# A nanobody against a putative restriction endonuclease domain

A binder at this site must cover greasy side chains while accommodating the charges and backbone polar groups among them. The target is a putative restriction endonuclease domain-containing protein from Synechococcales, and the binder is a 113-residue nanobody. All structures and binding outcomes here are computed, with no experimental backing.

Target sequence: MFDSSTGFRLPDGSVLSPDASLVSQQRWETLSTQERRSFVPLCPDLVVELASPSDEGPRGLTALRRKMAVYQANGARLGWLLLPDECAVEVWPASGEPQRLEQLEWLEAGSEFPGLRLELAEIWAG

Starting nanobody: QVQLQESGGGLVQAGGSLRLSCAASGNPDATYDVGWYRQAPGKEREFVAAILLGIIKLYADSVKGRFTISRDNAKNTVYLQMNSLKPEDTAVYYCASLTTGYWGQGTQVTVSS

Structure prediction before any mutation:
Amino acid sequence: MFDSSTGFRLPDGSVLSPDASLVSQQRWETLSTQERRSFVPLCPDLVVELASPSDEGPRGLTALRRKMAVYQANGARLGWLLLPDECAVEVWPASGEPQRLEQLEWLEAGSEFPGLRLELAEIWAG
Amino acid sequence: QVQLQESGGGLVQAGGSLRLSCAASGNPDATYDVGWYRQAPGKEREFVAAILLGIIKLYADSVKGRFTISRDNAKNTVYLQMNSLKPEDTAVYYCASLTTGYWGQGTQVTVSS
Repeated sequence: MFDSSTGFRLPDGSVLSPDASLVSQQRWETLSTQERRSFVPLCPDLVVELASPSDEGPRGLTALRRKMAVYQANGARLGWLLLPDECAVEVWPASGEPQRLEQLEWLEAGSEFPGLRLELAEIWAG
Repeated sequence: QVQLQESGGGLVQAGGSLRLSCAASGNPDATYDVGWYRQAPGKEREFVAAILLGIIKLYADSVKGRFTISRDNAKNTVYLQMNSLKPEDTAVYYCASLTTGYWGQGTQVTVSS
């Protein structure tokens, strides 16, 4: 289940809202109607953050990377931090250090999300 | 209430093209977060493509390079351009609003060899 701007209450108690997220249908269907309308009490399986012009300062990017690290620590299987001004994406795995990739037209989600790809070219253009 | 209406399905020979439409009635923001899914007889519904925040485009590997999702804000409509169609693309195609959870009724696509 893909979604945008949903707020999540993570296992560590923090509340964050990614720009876009993926939650498996099985996990999504365990939620009550009230939970789906409030802060969803789980960490998404995939999170996407798109840096805006207001995020481009050092404090903004540091805050976004901290946000990605919180998702990773709370069980996200994959995170994508999209940096349009740099034509770059930071790939945040389930554990370990993020990897920066530049000038890609496409990005595969990998074994955790087999058969899923992100188109990047239009994001860079726009 | 947001309602979604698929159109554009039909019978086409392998190698052909179709353009599916998902028209949303009501809120102009209804097409910023839309997914396309398909279900062949006897199989589970599978993801095909999605547009998120109006600009982030995701595709299943099986359709990458052949299908293109796009959005026309003025018409409050999301399109799925399907090129180089194969018999395995035969399915009922559904669009869904990812923010509201509403699904369209589906449109049949049949690709003959």

Numbering is sequential along each chain. Every mutation is in the nanobody, and each mutant is built on and compared with the baseline, the best design so far.

## 1. Lys57Phe and Leu98Phe

With Lys57Phe and Leu98Phe, predicted binding deteriorates. No reliable pose emerges. Phenylalanine cannot reproduce the CDR2 lysine's salt bridge to target Glu122, and it adds bulk where CDR3's Leu98 meets target Phe2. Either could matter.

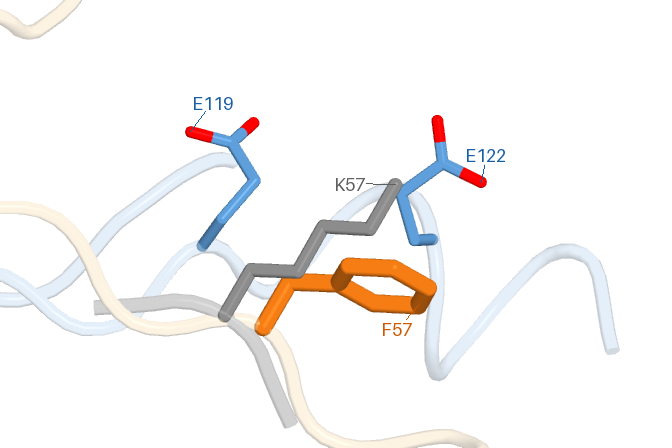
Lys57Phe beside target Glu119 and Glu122, with the old side chain gray, the new one orange and target residues blue. Each close-up shows one of several predicted models, with close polar atoms joined by dashes; the discussion ignores those that don't recur across predictions.

## 2. Asp33Phe and Leu53Gly

Asp33Phe with Leu53Gly diminishes predicted affinity. The pair removes the side chains that hydrogen-bond to target Ser4 from CDR1 and rest against target Asp19 from CDR2. The mutant's placement is uncertain.

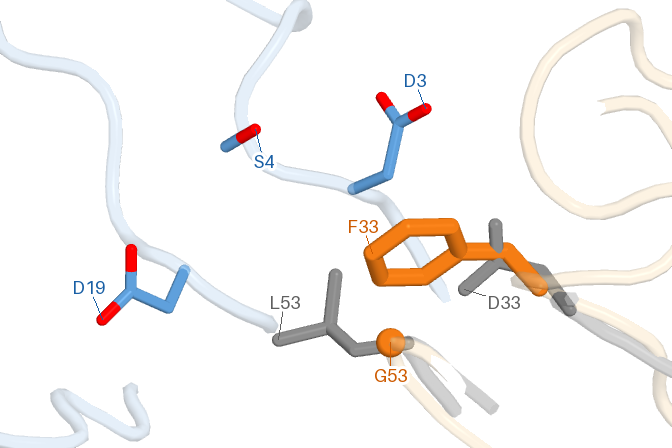
Asp33Phe and Leu53Gly with target Asp3, Ser4 and Asp19.

## 3. Leu53Ala and Leu98Pro

Modelling Leu53Ala and Leu98Pro suggests better binding. Alanine only grazes target Asp19, perhaps sparing that carboxylate a greasy neighbor. Proline keeps target Phe2 and adds Asp3, while binder Asp33 gains a hydrogen bond to the target's Ser4 backbone despite nearing the like-charged Asp3. Both mutations enter the baseline.

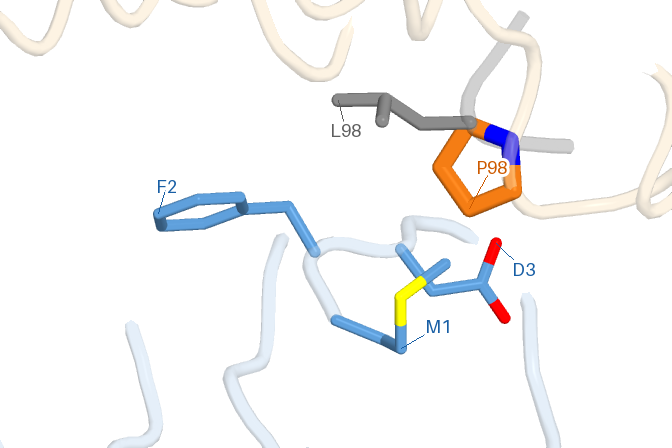
Leu98Pro with target Met1, Phe2 and Asp3.

## 4. Asp33Phe, Leu52Met and Pro98Ser

The binding outlook for Asp33Phe, Leu52Met and Pro98Ser is likely neutral. Phe33 gives up the hydrogen bonds to target Ser4 but removes a like-charge pairing with Asp3. Binder Met52 and Ser98 shift from target Phe2 to Met1. Gains and losses may cancel, and the baseline stands.

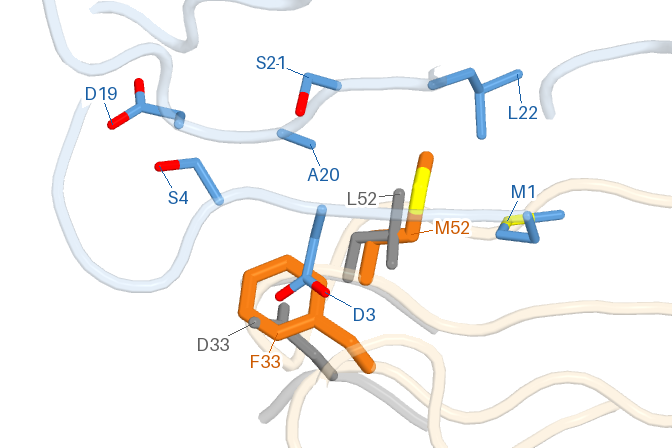
Asp33Phe and Leu52Met with target Met1, Asp3, Ser4 and Ala20.

## 5. Asp33Ser and Leu58Tyr

In this binder, Asp33Ser with Leu58Tyr sharply reduces predicted binding. No dependable complex is modelled. The baseline's Leu58, in CDR2, nestles among target Phe2, Trp80 and Leu118, a hydrophobic pocket probably ill-suited to tyrosine's bulk and hydroxyl. Serine may also disturb the bonds to target Ser4.

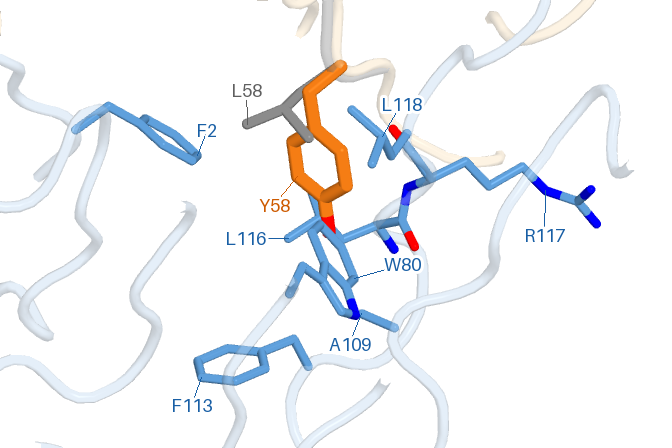
Leu58Tyr, overlaid on the earlier design's pose, with target Phe2, Trp80, Leu116 and Leu118.

## 6. Leu52Tyr and Tyr59Lys

The Leu52Tyr, Tyr59Lys mutant is predicted to bind less strongly than the baseline. In CDR2, Lys59 keeps its backbone hydrogen bond to target Arg117 but loses the ring that lay against target Trp106. Binder positions 47, 52 and 58 also lose target Phe2.

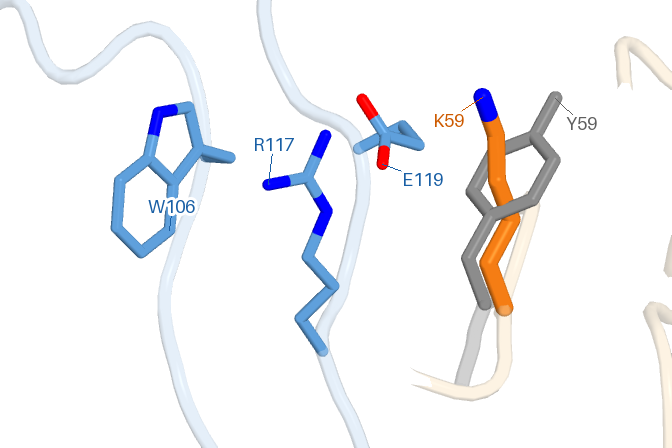
Tyr59Lys with target Trp106, Arg117 and Glu119.

## 7. Pro98Leu and Thr99Gly

With Pro98Leu and Thr99Gly, predicted binding is essentially unchanged. Leucine covers target Phe2 as proline does, glycine only brushes the target, and binder Asp33 loses its bond to the target's Ser4 backbone. Neither mutation is kept.

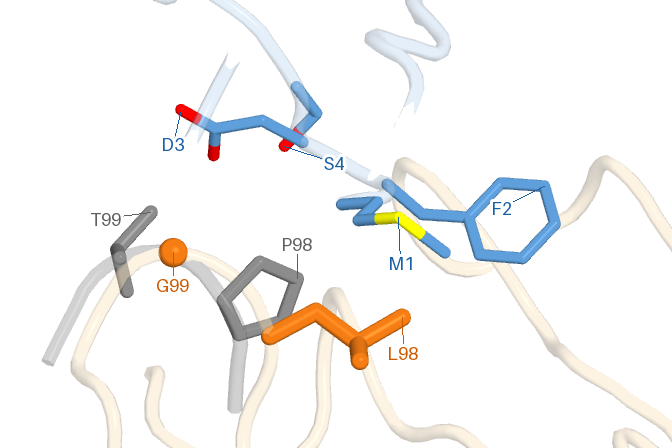
Pro98Leu and Thr99Gly with target Met1, Phe2, Asp3 and Ser4.

## 8. Ile56Val and Tyr59Arg

Ile56Val with Tyr59Arg greatly diminishes predicted affinity. The pose is unresolved. Valine shortens a CDR2 side chain that only skims target Val48 and Leu118. Arginine replaces the aromatic partner of target Trp106 and brings positive charge near target Arg117, plausibly the greater cost.

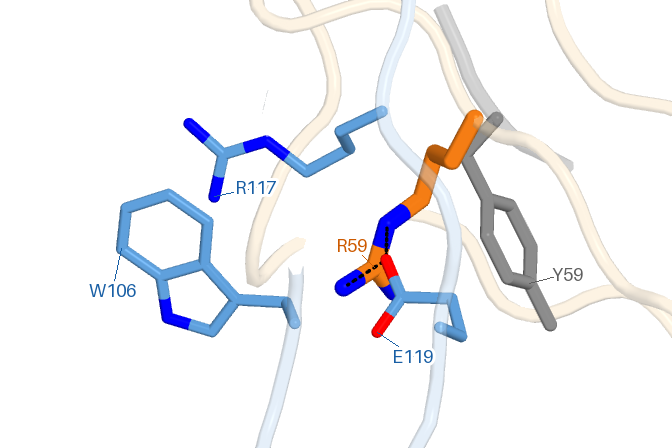
Tyr59Arg with target Trp106, Arg117 and Glu119.

## 9. Ala53His and Tyr59Phe

Modelling Ala53His and Tyr59Phe suggests better binding. Histidine reaches target Asp19, offering it a polar ring. Phe59 preserves tyrosine's contacts with target Trp106, Arg117 and Glu119, so the hydroxyl appears dispensable. Both are carried forward, their separate contributions unknown.

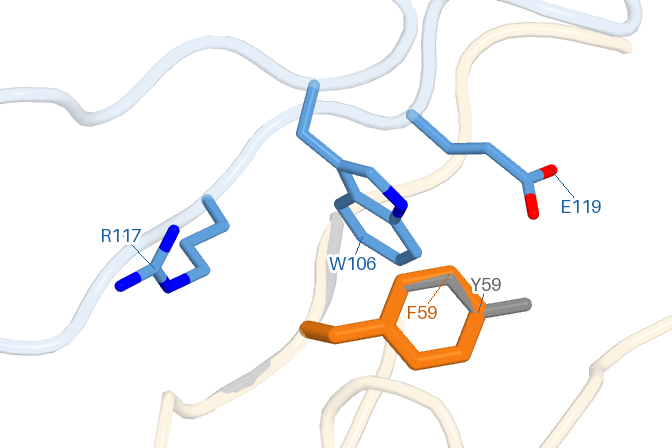
Tyr59Phe with target Trp106, Arg117 and Glu119.

## 10. Leu52Ala and Leu58Met

The binding outlook for Leu52Ala and Leu58Met is likely negative. Methionine meets the same pocket residues as leucine, while alanine no longer reaches target Ala20. That lost packing is a possible cause, though flexible methionine may also fit less snugly.

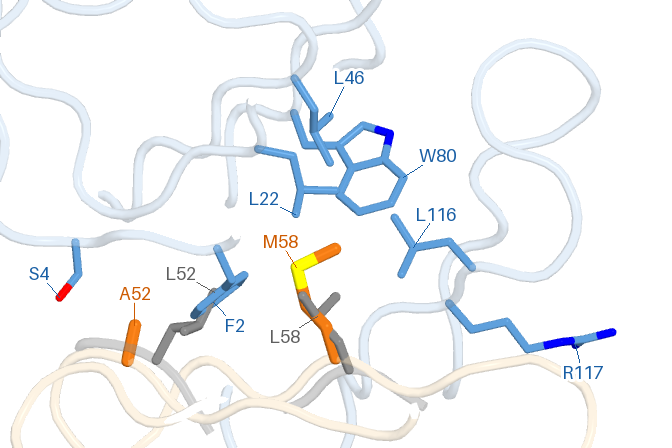
Leu58Met and Leu52Ala with target Phe2, Leu22, Trp80 and Leu116.

## 11. Asp33Asn, His53Leu and Ile56Tyr

In this binder, Asp33Asn, His53Leu and Ile56Tyr strongly reduce predicted binding. The model finds no convincing arrangement. Asparagine removes the charge beside target Ser4, leucine returns a nonpolar group to target Asp19, and tyrosine may crowd target Val48, which Ile56 now contacts.

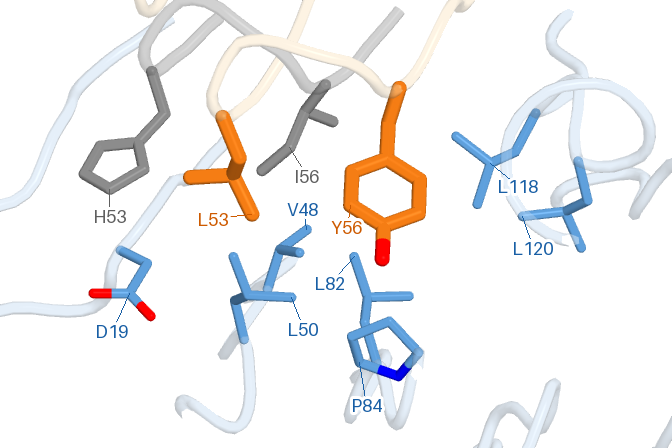
Ile56Tyr and His53Leu with target Asp19, Val48 and Leu50.

## 12. Ile56Gly and Pro98Ile

The Ile56Gly, Pro98Ile mutant is predicted to bind far less strongly than the baseline. Its position on the target is unclear. Glycine removes the side chain against target Val48 and may loosen CDR2, while isoleucine puts a branch close to the backbone beside target Phe2.

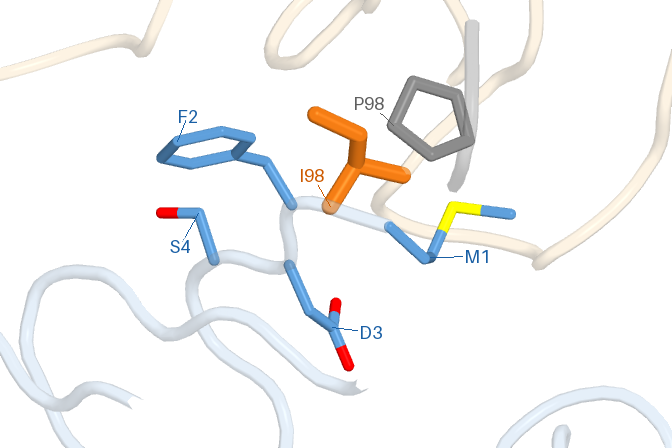
Pro98Ile with target Met1, Phe2, Asp3 and Ser4.

## 13. Leu58Phe and Phe59Leu

With Leu58Phe and Phe59Leu, predicted binding deteriorates. Phe58 retains the pocket contacts and adds target Leu46, but Leu59 loses target Trp106. As lysine also lost that contact, position 59 seems to need a flat ring as well as hydrophobicity.

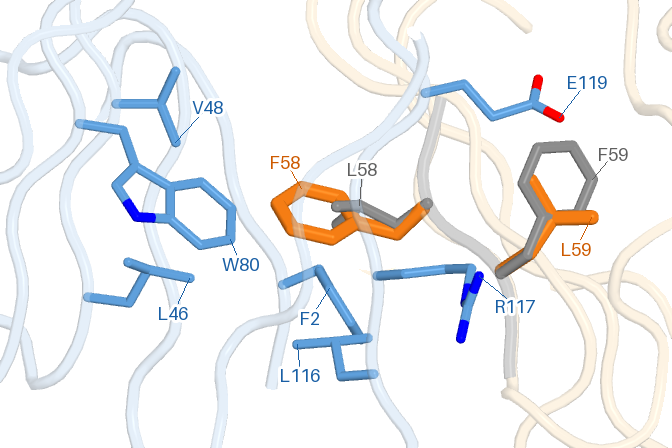
Leu58Phe and Phe59Leu with target Phe2, Leu46, Trp80 and Arg117.

## 14. His53Trp and Pro98Tyr

His53Trp with Pro98Tyr greatly diminishes predicted affinity. Both enlarge side chains, beside target Asp19 and Phe2 respectively. Crowding is plausible, but without a trustworthy pose it remains a guess.

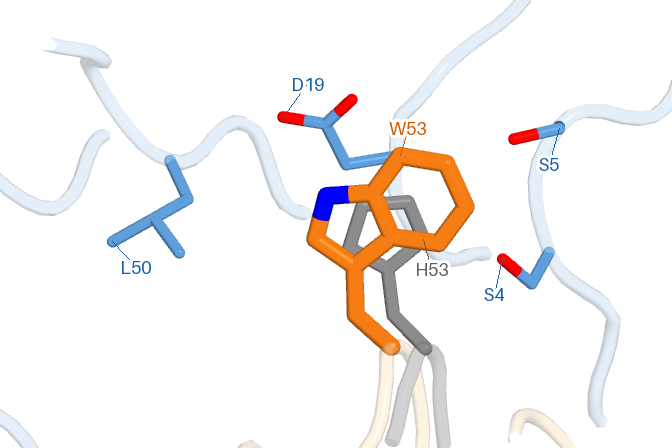
His53Trp with target Ser4, Ser5, Asp19 and Leu50.

## 15. Leu52Thr and Leu58Tyr

Modelling Leu52Thr and Leu58Tyr suggests much poorer binding. No clear binding mode appears. Threonine offers target Phe2 and Ala20 a shorter, more polar partner. Both Tyr58 mutants fare worse than the Phe58 mutant, hinting that the pocket resists a buried hydroxyl.

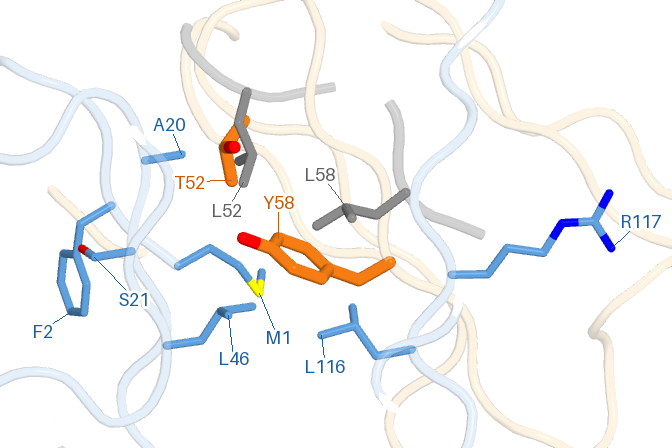
Leu58Tyr and Leu52Thr with target Phe2, Ala20, Leu46 and Leu116.

## 16. Val34Ile, Pro98Leu and Thr99Arg

The binding outlook for Val34Ile, Pro98Leu and Thr99Arg is likely positive, by a wide margin. Leu98 supplies a backbone NH, which proline lacks, and forms a backbone hydrogen bond with target Ser4. Arg99 lies along target Ser4 and Thr6, beyond threonine's reach. Framework Tyr37 engages target Met1 and the Phe2 backbone, and binder Leu52 gains target Leu22.

Leu98 brought no gain alongside Gly99, so arginine may help seat this segment, though an indirect effect of Ile34, which makes no steady target contact, is possible. All three join the baseline.

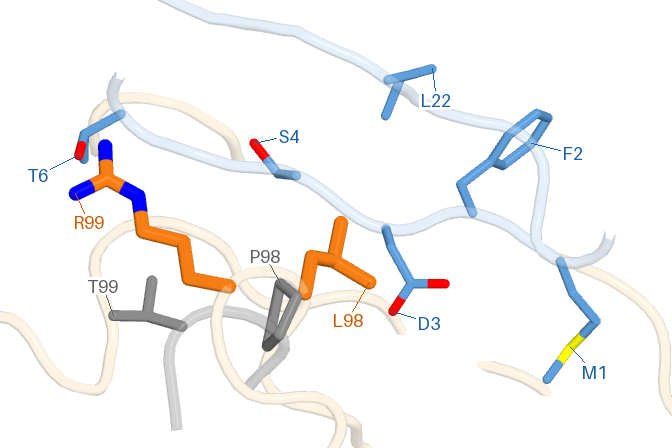
Pro98Leu and Thr99Arg with target Phe2, Asp3, Ser4 and Thr6.

## 17. Leu52Tyr, Ile55Leu and Leu98Gly

In this binder, Leu52Tyr, Ile55Leu and Leu98Gly sharply reduce predicted binding. CDR2's Leu55 still meets target Leu50, but Gly98 loses the backbone bond to target Ser4. Tyr52 bonds to the target's Ser21 backbone, while binder Leu58 loses target Trp80 and Leu116. The new bond apparently cannot offset the disturbed pocket.

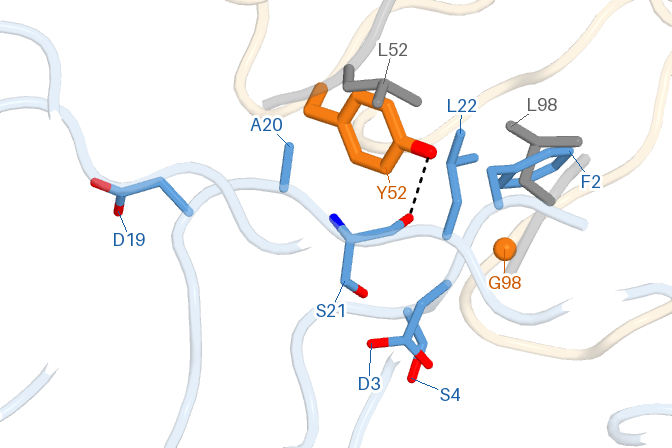
Leu52Tyr and Leu98Gly with target Phe2, Ser4, Ala20 and Ser21.

## 18. Thr31Ser and Tyr102His

The Thr31Ser, Tyr102His mutant is predicted to bind about as strongly as the baseline. Neither position, in CDR1 and CDR3 respectively, steadily contacts the target before or after. Binder Arg99 loses its packing on target Ser4 at no evident cost. The baseline stays.

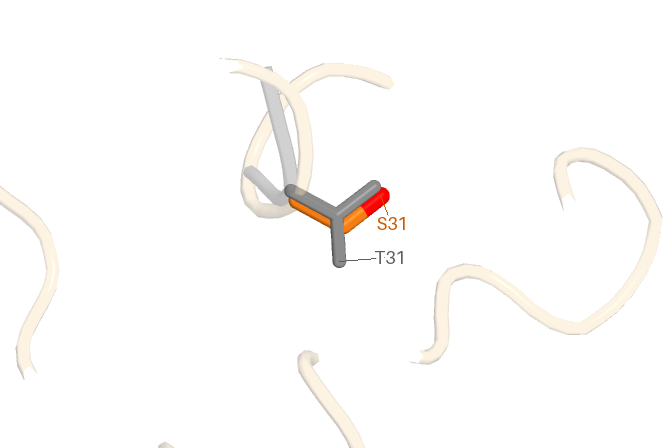
Thr31Ser, with no target residue near enough to draw.

## 19. Asp33Asn, Leu98Arg and Arg99Leu

With Asp33Asn, Leu98Arg and Arg99Leu, predicted binding deteriorates. All three positions let go of target Ser4, and position 99 also leaves Thr6. Arg98 bonds to the target's Ser21 backbone instead, seemingly too little compensation.

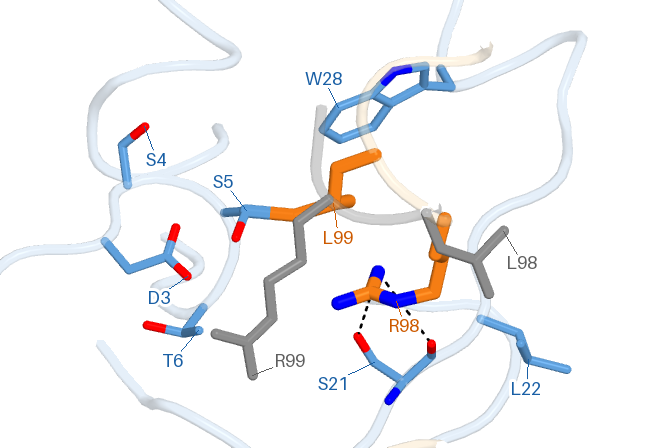
Arg99Leu and Leu98Arg with target Ser4, Thr6 and Ser21.

## What this target wants

Mutant 16 is the best design, with a confidently modelled interface and far better predicted binding than the start. Its net mutations are Val34Ile, Leu53His, Tyr59Phe and Thr99Arg.

Final nanobody: QVQLQESGGGLVQAGGSLRLSCAASGNPDATYDIGWYRQAPGKEREFVAAILHGIIKLFADSVKGRFTISRDNAKNTVYLQMNSLKPEDTAVYYCASLRTGYWGQGTQVTVSS

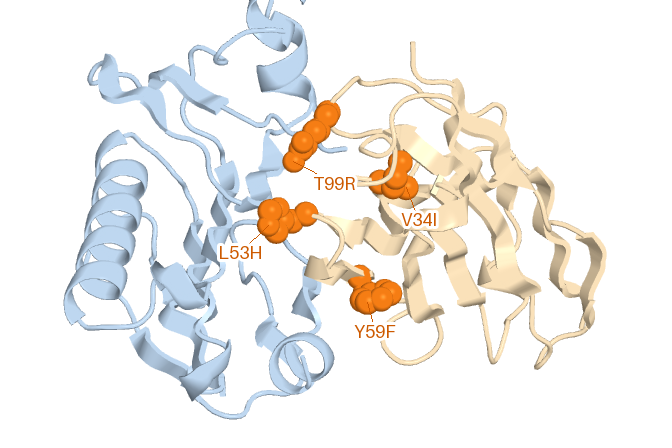
The final complex, with the target pale blue, the binder pale orange and side chains that differ from the start as orange spheres.

The predictions favor a CDR2 whose backbone pairs with target Arg117 and Glu119, supported by salt bridges from binder Lys57 to target Glu122 and binder Asp61 to target Arg117. They favor leucine at 58 in the pocket of target Trp80, Leu116 and Leu118, and an aromatic ring at 59 against target Trp106. Aliphatic side chains at 52, 55 and 56 cover target Ala20, Leu22, Leu50 and Val48, while His53 hydrogen-bonds to the target's Asp19 backbone.

Along the target's first residues, the predictions favor Leu98 and Arg99 together, with Asp33 bonding to target Ser4 and Tyr37 to the target's Phe2 backbone. They disfavor tyrosine at 52 or 58, positive charge or leucine at 59, aromatic rings at 98, and replacing Ile56. Because every mutant combines mutations, these single-position preferences remain inferences.